# Mutating a minibinder against an IS110-family transposase

The target is a Eubacteriales protein annotated as containing a transposase IS116/IS110/IS902 C-terminal domain.

Target sequence, possibly one domain of the protein: MLATEAVRVPKEVDAALSIILSRMQELAKSLPEYSVVRGMGGVGEVLAPKLIAEIGDVRRFHSGKALIAYAGIDTPPYESGQFVGSNRKITKRGSAALRKVGYETMRCIKTHPRPDDPVYQYIVKKEAEGKAKKAAKIAGLNKFLRIYYARVKEVYTDIK

Starting minibinder, 64 residues: LAELRRYTTPDSSPEQIEFYFLHVLKMAILRAYVRMKNGGASDEEVEQMAIDLVSDVVRAFYNR

A model of the two together, with the target as the first chain:
């Protein structure tokens, strides 16, 4: 009986979240950038709304580099001399969620490769250069976000 | 509400704002769930919080 009640708690929270997710998936299809984002390698019906949600309105970023910095994939380590609480100085981050979705996208790109996808080609190139798989995935995500920014920004520039 | 501003610009459309609002709502539910479970909240309290939050906020946003 207690095990059943513990399972119910997660299921009730999941039910509420599923309603919200279902509405988000419907709304995502009406957004101007949806088809462009869906057209990117590795991005299907599940990942497209997640990417759009975590990035937000792309126009809030001054540049593609600003979006990449928001994801935290090219930020150098802190050089602070503080001796205590170094983990505390790495603040809790909305960008962690974007990294998670981004790495899921890189996994999908490698699992469902398109030979003409520049992100796939870049990941493969980095692996051929001897990069560890994690480092190649980070490089792939960097390139993915640059392309994402450029394409989605153009969509909103054309709509005006 | 302050979190919604992070995802938008003055040029964001009503459809974008609704989409980002639902995303912020989803994150708020997850944070509230984790906080309540860590604080020893009962399963009933957590369930009622989820029901109330979804009902109130979704109604306010969709019932015009």
């Amino acid at each position: 009986m207690l095990a059943t009640e513990a399972v119910r708690v997660p299921k009730e929270v999941d039910a509420a979240l599923s309603i919200i997710l279902s509405r988000m998936q419907e709304l995502a299809k009406s957004l101007p950038e949806y088809s462009v984002v869906r057209g990117m390698g590795g991005v299907g019906e599940v990942l497209a709304p997640k990417l759009i949600a975590e990035i937000g309105d792309v126009r809030r970023f001054h540049s593609g580099k600003a979006l990449i910095a928001y994801a935290g994939i090219d930020t150098p380590p802190y050089e602070s001399g503080q001796f205590v609480g170094s983990n505390r100085k790495i603040t809790k981050r909305g960008s962690a969620a974007l990294r998670k979705v981004g790495y899921e996208t890189m996994r999908c790109i490698k699992t469902h490769p398109r030979p003409d996808d520049p992100v796939y080609q870049y990941i493969v190139k980095k692996e051929a250069e001897g990069k560890a798989k994690k480092a190649a995935k980070i490089a792939g995500l960097n390139k993915f976000l640059r392309i994402y920014y450029a394409r989605v920004k153009e969509v909103y520039t054309d709509i005006k | 509400l302050a979190e919604l501003r992070r995802y938008t610009t003055p040029d964001s459309s009503p459809e974008q704002i609704e989409f980002y609002f639902l995303h912020v709502l989803k994150m708020a539910i997850l944070r509230a769930y984790v906080r309540m479970k860590n604080g020893g909240a009962s399963d009933e309290e957590v369930e009622q919080m989820a029901i109330d939050l979804v009902s109130d906020v979704v109604r306010a946003f969709y019932n015009r």

The site is largely helical. The binder's second helix lies along a hydrophobic stretch that includes target L17, I20, M24, L27 and A53, while its first helix and the following loop meet a charged edge at target D57, R59 and R60. Below, residues belong to the binder unless marked as the target's.

Each mutant is built on the best design so far, the incumbent, and compared with it. All structures and binding effects are computed, not measured, and may be mistaken.

## F19->L/G39->P/D43->M/Y62->W

Grafting these mutations onto the starting design greatly improves its predicted grip. W62 reaches target Q25, E45 and V46, where Y62 only grazed target R23. L19 gives up target L31, P49 and I52, M43 leaves target V9, and position 39 stays off the interface. The pose also shifts, so no single mutation earns the credit. This mutant becomes the incumbent.

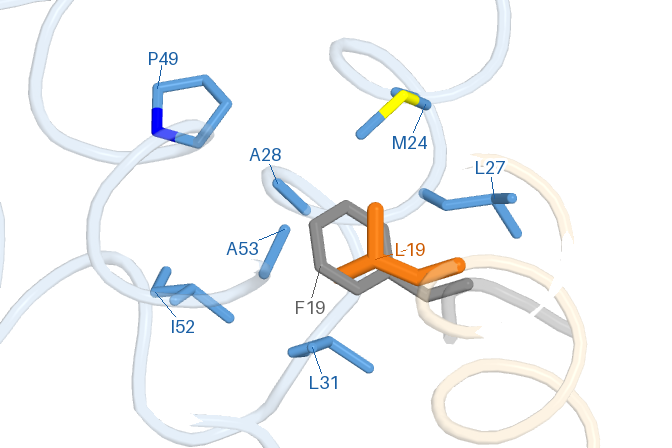
F19->L, with the old side chain gray, the new one orange, and target residues including M24, L27 and A53 blue. Each close-up shows one of several predicted models, with close polar atoms joined by dashes; a bond that most other predictions lack is treated as absent in the text.

## F61->L

For F61->L, the predicted binding verdict is unfavorable. In the third helix, F61 rests against target S18, L21 and S22, whereas leucine keeps only target S18. The broad ring probably covers this helical surface better than a smaller, branched side chain can.

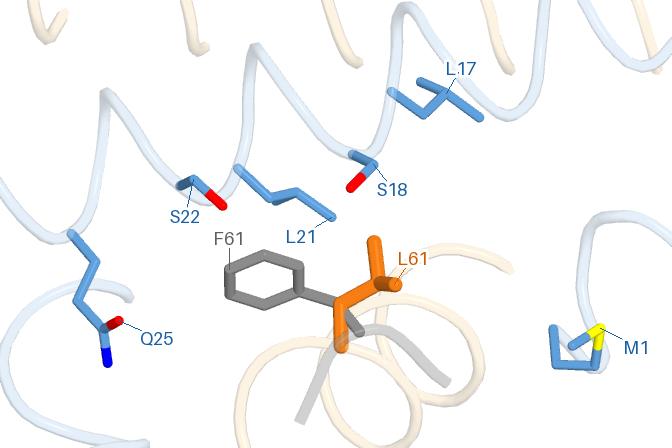
F61->L beside target S18, L21 and S22.

## R6->L/S12->Y/I29->W/Q48->M

With these mutations in place, the modelled binder engages the target far worse. Positions 6 and 12 lose hydrogen bonds to target R60 and D57 respectively, and Y7 and T9 also lose theirs to target D57. Bulky W29 trades target L17 for V13 and A16, while position 48 remains peripheral. The disrupted polar network is a plausible cause.

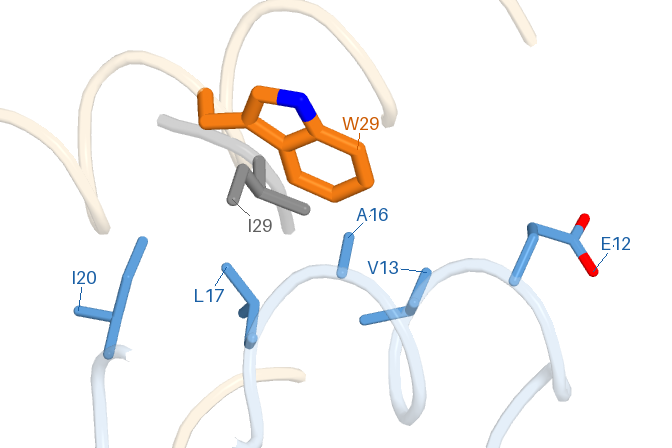
I29->W near target V13, A16 and L17.

## Y20->I/Y33->Q/F61->Q

This mutant is predicted to bind less tightly than the incumbent. I20 loses target D57, Q33 leaves the target's R8 to P10 loop for V13, and Q61 hydrogen-bonds to target S18 but abandons target L21 and S22. Removing three aromatic rings apparently costs more than the new contacts repay.

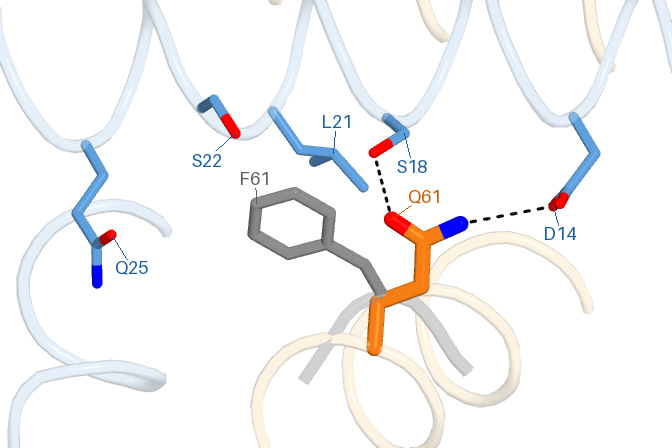
F61->Q beside target S18, L21 and S22.

## T8->V/L19->R/Y20->S/R64->H

Against the incumbent, this combination is expected to lose heavily on binding. No reliable pose emerges, so its contacts are unknown. Arginine at 19 would bring charge into the hydrophobic patch around target M24 and A53, and serine at 20 would remove a ring beside target G56. The salt bridge from R64 to target D14 is also at risk.

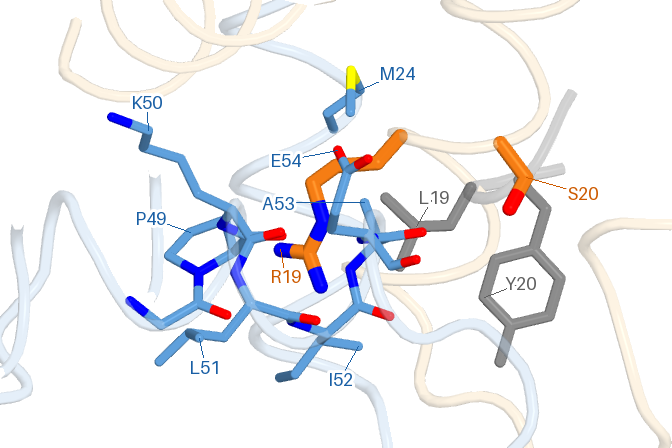
L19->R/Y20->S laid onto the incumbent's pose, near target M24, I52 and A53.

## Y7->L/D11->E/L30->F/D56->N

With these mutations introduced, predicted affinity falls. L7 keeps the backbone hydrogen bond to target D57 but no longer touches target E54. E11 adds a salt bridge to target R59, F30 stays on target L17, and N56 makes no lasting contact. Packing lost at 7, and elsewhere at L19, L53 and V57, may outweigh the gains.

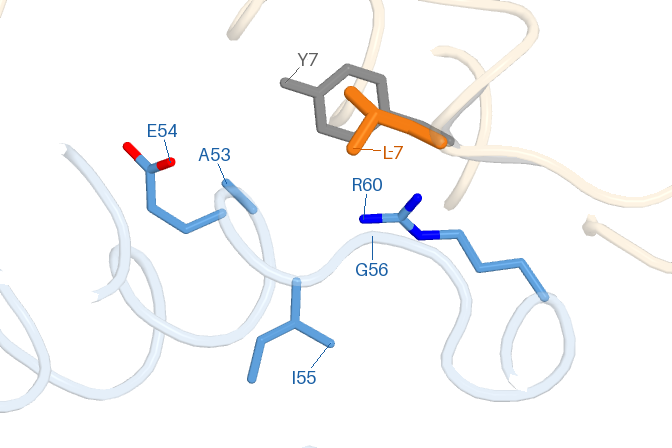
Y7->L near target E54, G56 and R60.

## Y20->F

Grafting Y20->F onto the incumbent leaves its predicted grip about unchanged. Removing the hydroxyl costs a hydrogen bond to the backbone of target D57, but the ring still lies against target G56 and D57 and adds A53. The ring therefore seems to be the useful part. The incumbent keeps Y20.

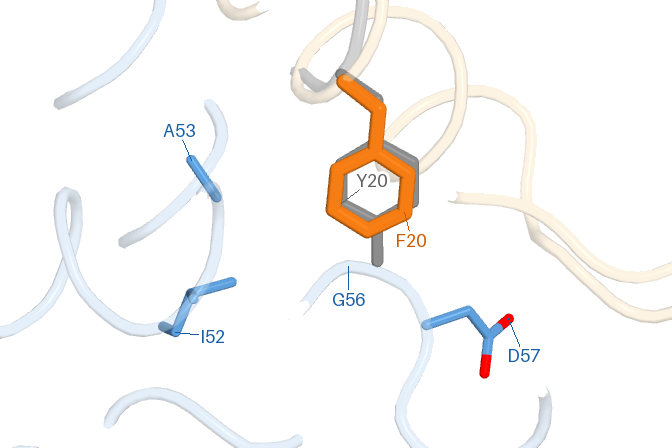
Y20->F beside target A53, G56 and D57.

## W62->Y

For W62->Y, the computed verdict is favorable. Tyrosine retains target Q25 and V46 and lets go of target E45, while R6 no longer sits close to the like charge of target R60. The contacts do not clearly explain the gain, but this reversal suggests that tryptophan did not drive the earlier improvement. Y62 is carried forward.

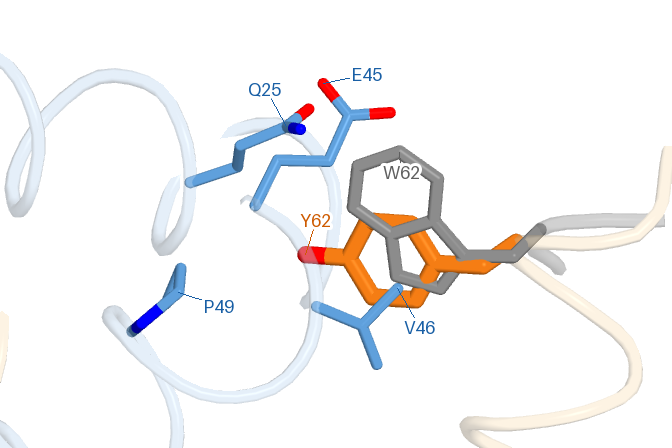
W62->Y beside target Q25, E45 and V46.

## L19->F/P39->A/E47->D

With this trio in place, predicted engagement is far worse. F19 regains target L31, P49 and I52, D47 picks up target P10 and E12, and A39 stays off the interface. However, the pose shifts and T9 loses its hydrogen bond to target D57. Removing proline may loosen the binder's loop, though that effect is not isolated.

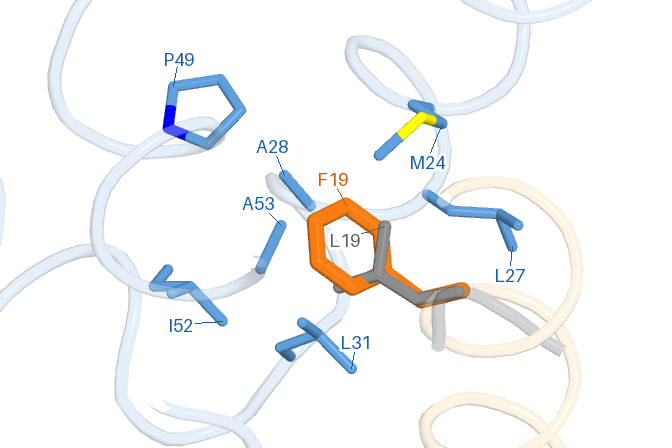
L19->F among target M24, L31, P49 and I52.

## Q16->A/L30->I/L53->Y

This mutant is expected to bind less tightly than the incumbent. The Q16 amide hydrogen-bonds to target D57, R59 and Y156, whereas alanine merely touches target L31. I30 stays on target L17, and Y53 adds hydrogen bonds to the backbone of target R8 and V9, apparently too little compensation.

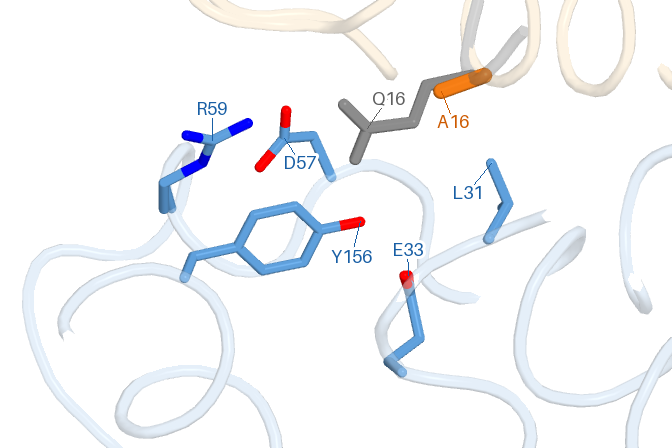
Q16->A near target D57, R59 and Y156.

## E3->W/R31->D/S55->I

Against the incumbent, these mutations lose badly on predicted binding. Positions 3 and 31 have no persistent target contact before or after, and I55 settles against target K100, which serine only brushed. V57 loses target V9, but the contacts hardly explain so large a drop.

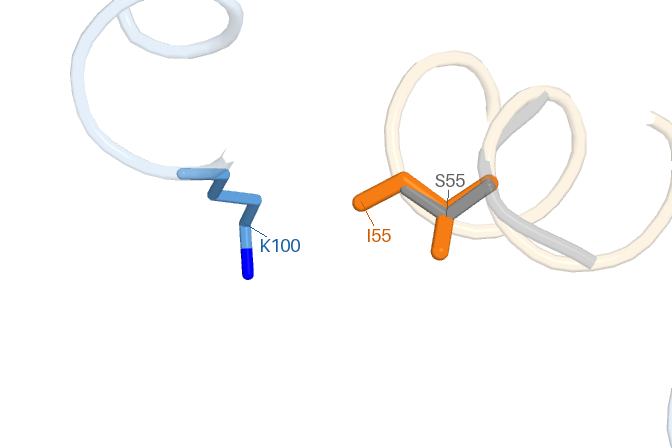
S55->I beside target K100.

## E18->R/H23->R/I29->V

With these changes introduced, computed affinity holds roughly steady. Position 18 loses its salt bridge to target R23, while the binder's new R23 turns a hydrogen bond with target E54 into a salt bridge. V29 still touches target L17. The electrostatic changes may cancel, and the incumbent stays.

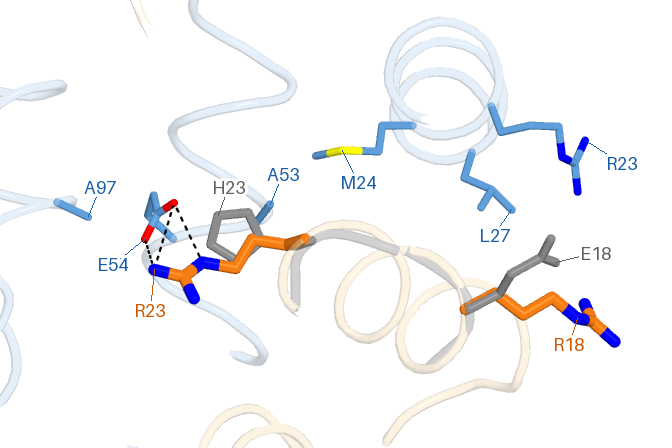
H23->R and E18->R near target R23, L27 and E54.

## Y62->R

Grafting Y62->R onto the incumbent loosens its modelled grip. Arginine keeps target V46 but loses target Q25, and L53 and V57 slip off target V9. A flexible, charged chain seems a poor substitute for the tyrosine ring here.

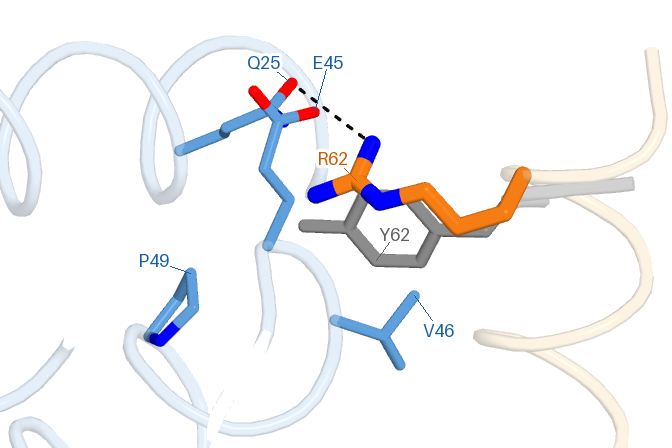
Y62->R beside target Q25, E45 and V46.

## I29->M/E44->Y/A60->L

For this combination, the predicted verdict is strongly unfavorable. M29 keeps target L17 and adds I20, Y44 forfeits a salt bridge to target K92, and position 60 remains out of contact. The missing charge pair could matter, as could strain within the binder, but these cannot be separated.

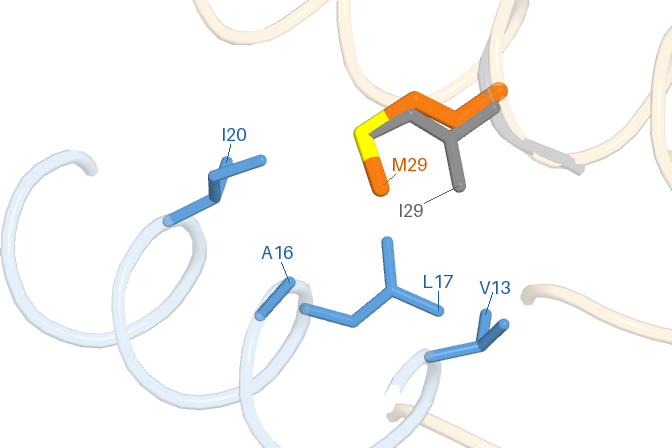
I29->M near target L17 and I20.

## Y7->D/H23->M/L53->N/R64->N

With these mutations in place, the target is predicted to be engaged less well. D7 trades packing against target E54 and G56 for a salt bridge to target R60. M23 loses the hydrogen bond to target E54, N53 leaves target R8 and V9, and N64 releases target D14 and S18. Again, a new charge pair seems unable to cover scattered losses.

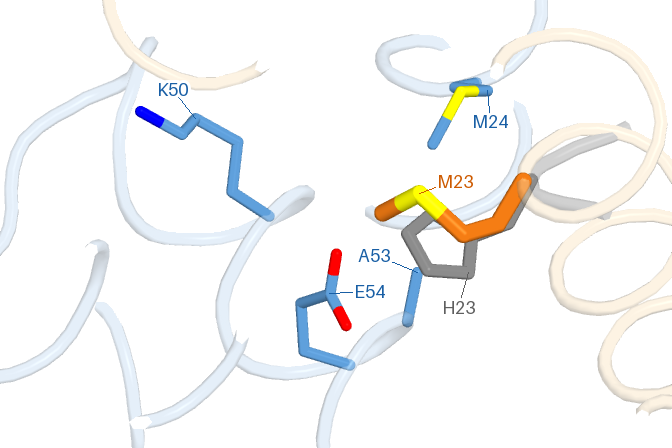
H23->M beside target M24, A53 and E54.

## Q16->R/Y20->K/L25->I/L53->M

This mutant is predicted to bind far less tightly. R16 forms salt bridges with target E33 and D57, but K20 replaces the ring's contacts at target G56 and D57 with a hydrogen bond to the backbone of target A53. I25 and M53 only skim target I20 and V9 respectively. Poorer packing is a likely contributor.

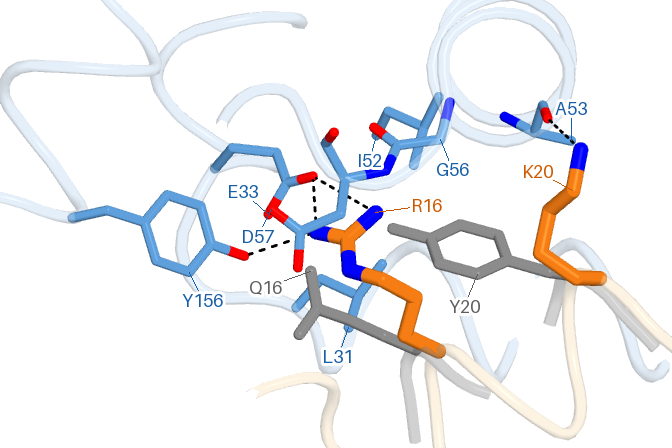
Q16->R/Y20->K near target E33, A53, G56 and D57.

## T8->I/L19->F/Y20->F

Against the incumbent, this trio wins on predicted binding. F19 extends to target L31, P49 and I52, and F20 gives up its hydrogen bond while adding target I52 and A53. Position 8 stays marginal. The neighboring rings plausibly fill the hydrophobic patch together. Context matters, though: Y20->F alone was neutral, and L19->F appeared in a much poorer mutant. All three mutations are carried forward.

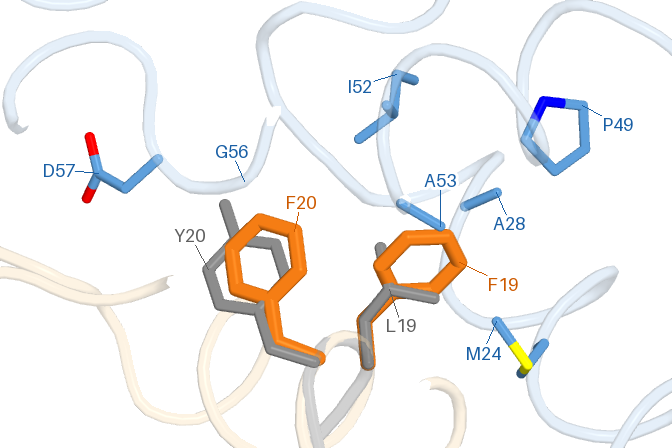
L19->F/Y20->F among target M24, P49, I52 and A53.

## Y62->F

With Y62->F introduced, predicted affinity falls sharply. Only a hydroxyl is removed, yet the ring loses its hold on target Q25 and V46, and distant contacts at Y7, Q16 and H23 go too. Y62 has no modelled hydrogen bond to the target, so why its hydroxyl matters is unclear.

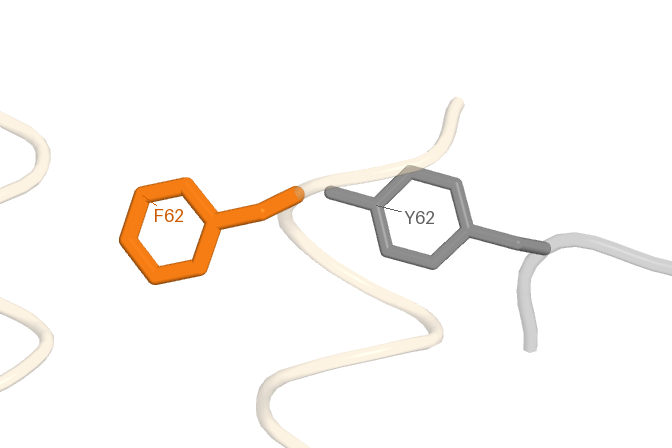
Y62->F, with the old binder laid onto the new pose and no target residue near enough to draw.

## T9->D/S12->H/F19->V/F61->Q

Grafting this set onto the incumbent greatly weakens its predicted grip, and the binder cannot be placed with confidence. D9 would put negative charge beside target D57, to which S12 had hydrogen-bonded. V19 and Q61 would each remove a well-packed ring. Any of these could contribute.

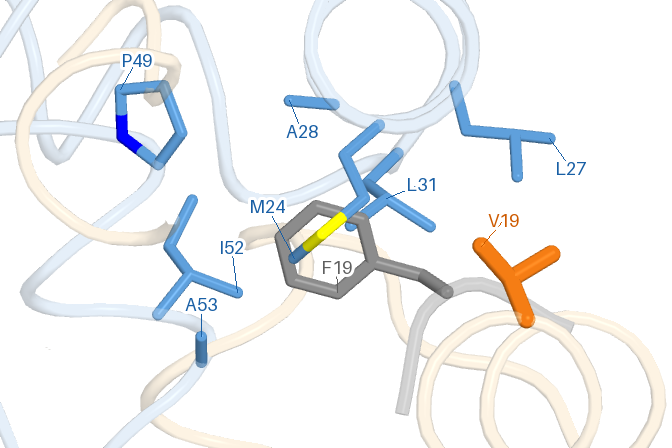
F19->V laid onto the incumbent's pose, among target M24, L31, I52 and A53.

## The resulting design

The best design is the T8->I/L19->F/Y20->F mutant: LAELRRYITPDSSPEQIEFFFLHVLKMAILRAYVRMKNPGASMEEVEQMAIDLVSDVVRAFYNR

It differs from the start by T8->I/Y20->F/G39->P/D43->M, since positions 19 and 62 have reverted. It is predicted to bind far better than the start, with a confidently modelled interface. Of the changed residues, only F20 makes steady target contact, so some of the gain may be indirect.

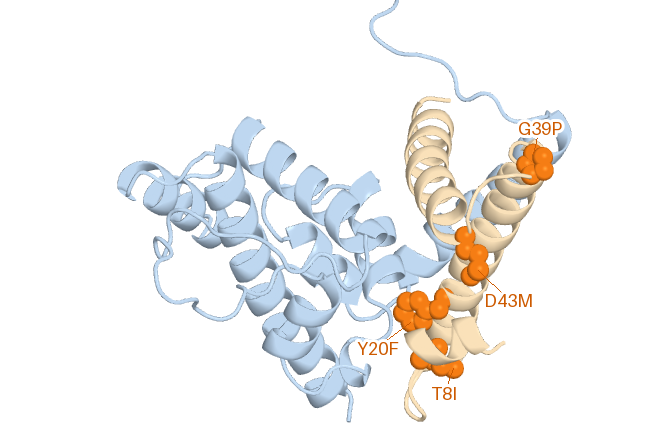
The whole final complex, target pale blue and binder pale orange, with side chains that differ from the start as orange spheres.

## What this target wants

The predictions favor a hydrophobic center on the second helix. Phenylalanine at 19 spans the patch around target M24, L31 and I52, although leucine is workable, and position 20 prefers an aromatic ring over target G56 and D57. L22, L25, I29 and L30 continue the nonpolar stripe along target I20 and L17.

At the charged edge, they favor keeping Y7, small polar residues at 9 and 12, and glutamine at 16 for hydrogen bonds to target D57, R59 and Y156. On the third helix, single mutations give the clearest evidence: phenylalanine beats leucine at 61, and tyrosine beats tryptophan, arginine and phenylalanine at 62. The best design also keeps Y33 and L53 against target V9, and R64 paired with target D14.

The predictions argue against small or charged residues at 19 and 20, disturbing the network around target D57, and sacrificing packing to gain a salt bridge. Those warnings come from combined mutations, so they are less certain for any one position.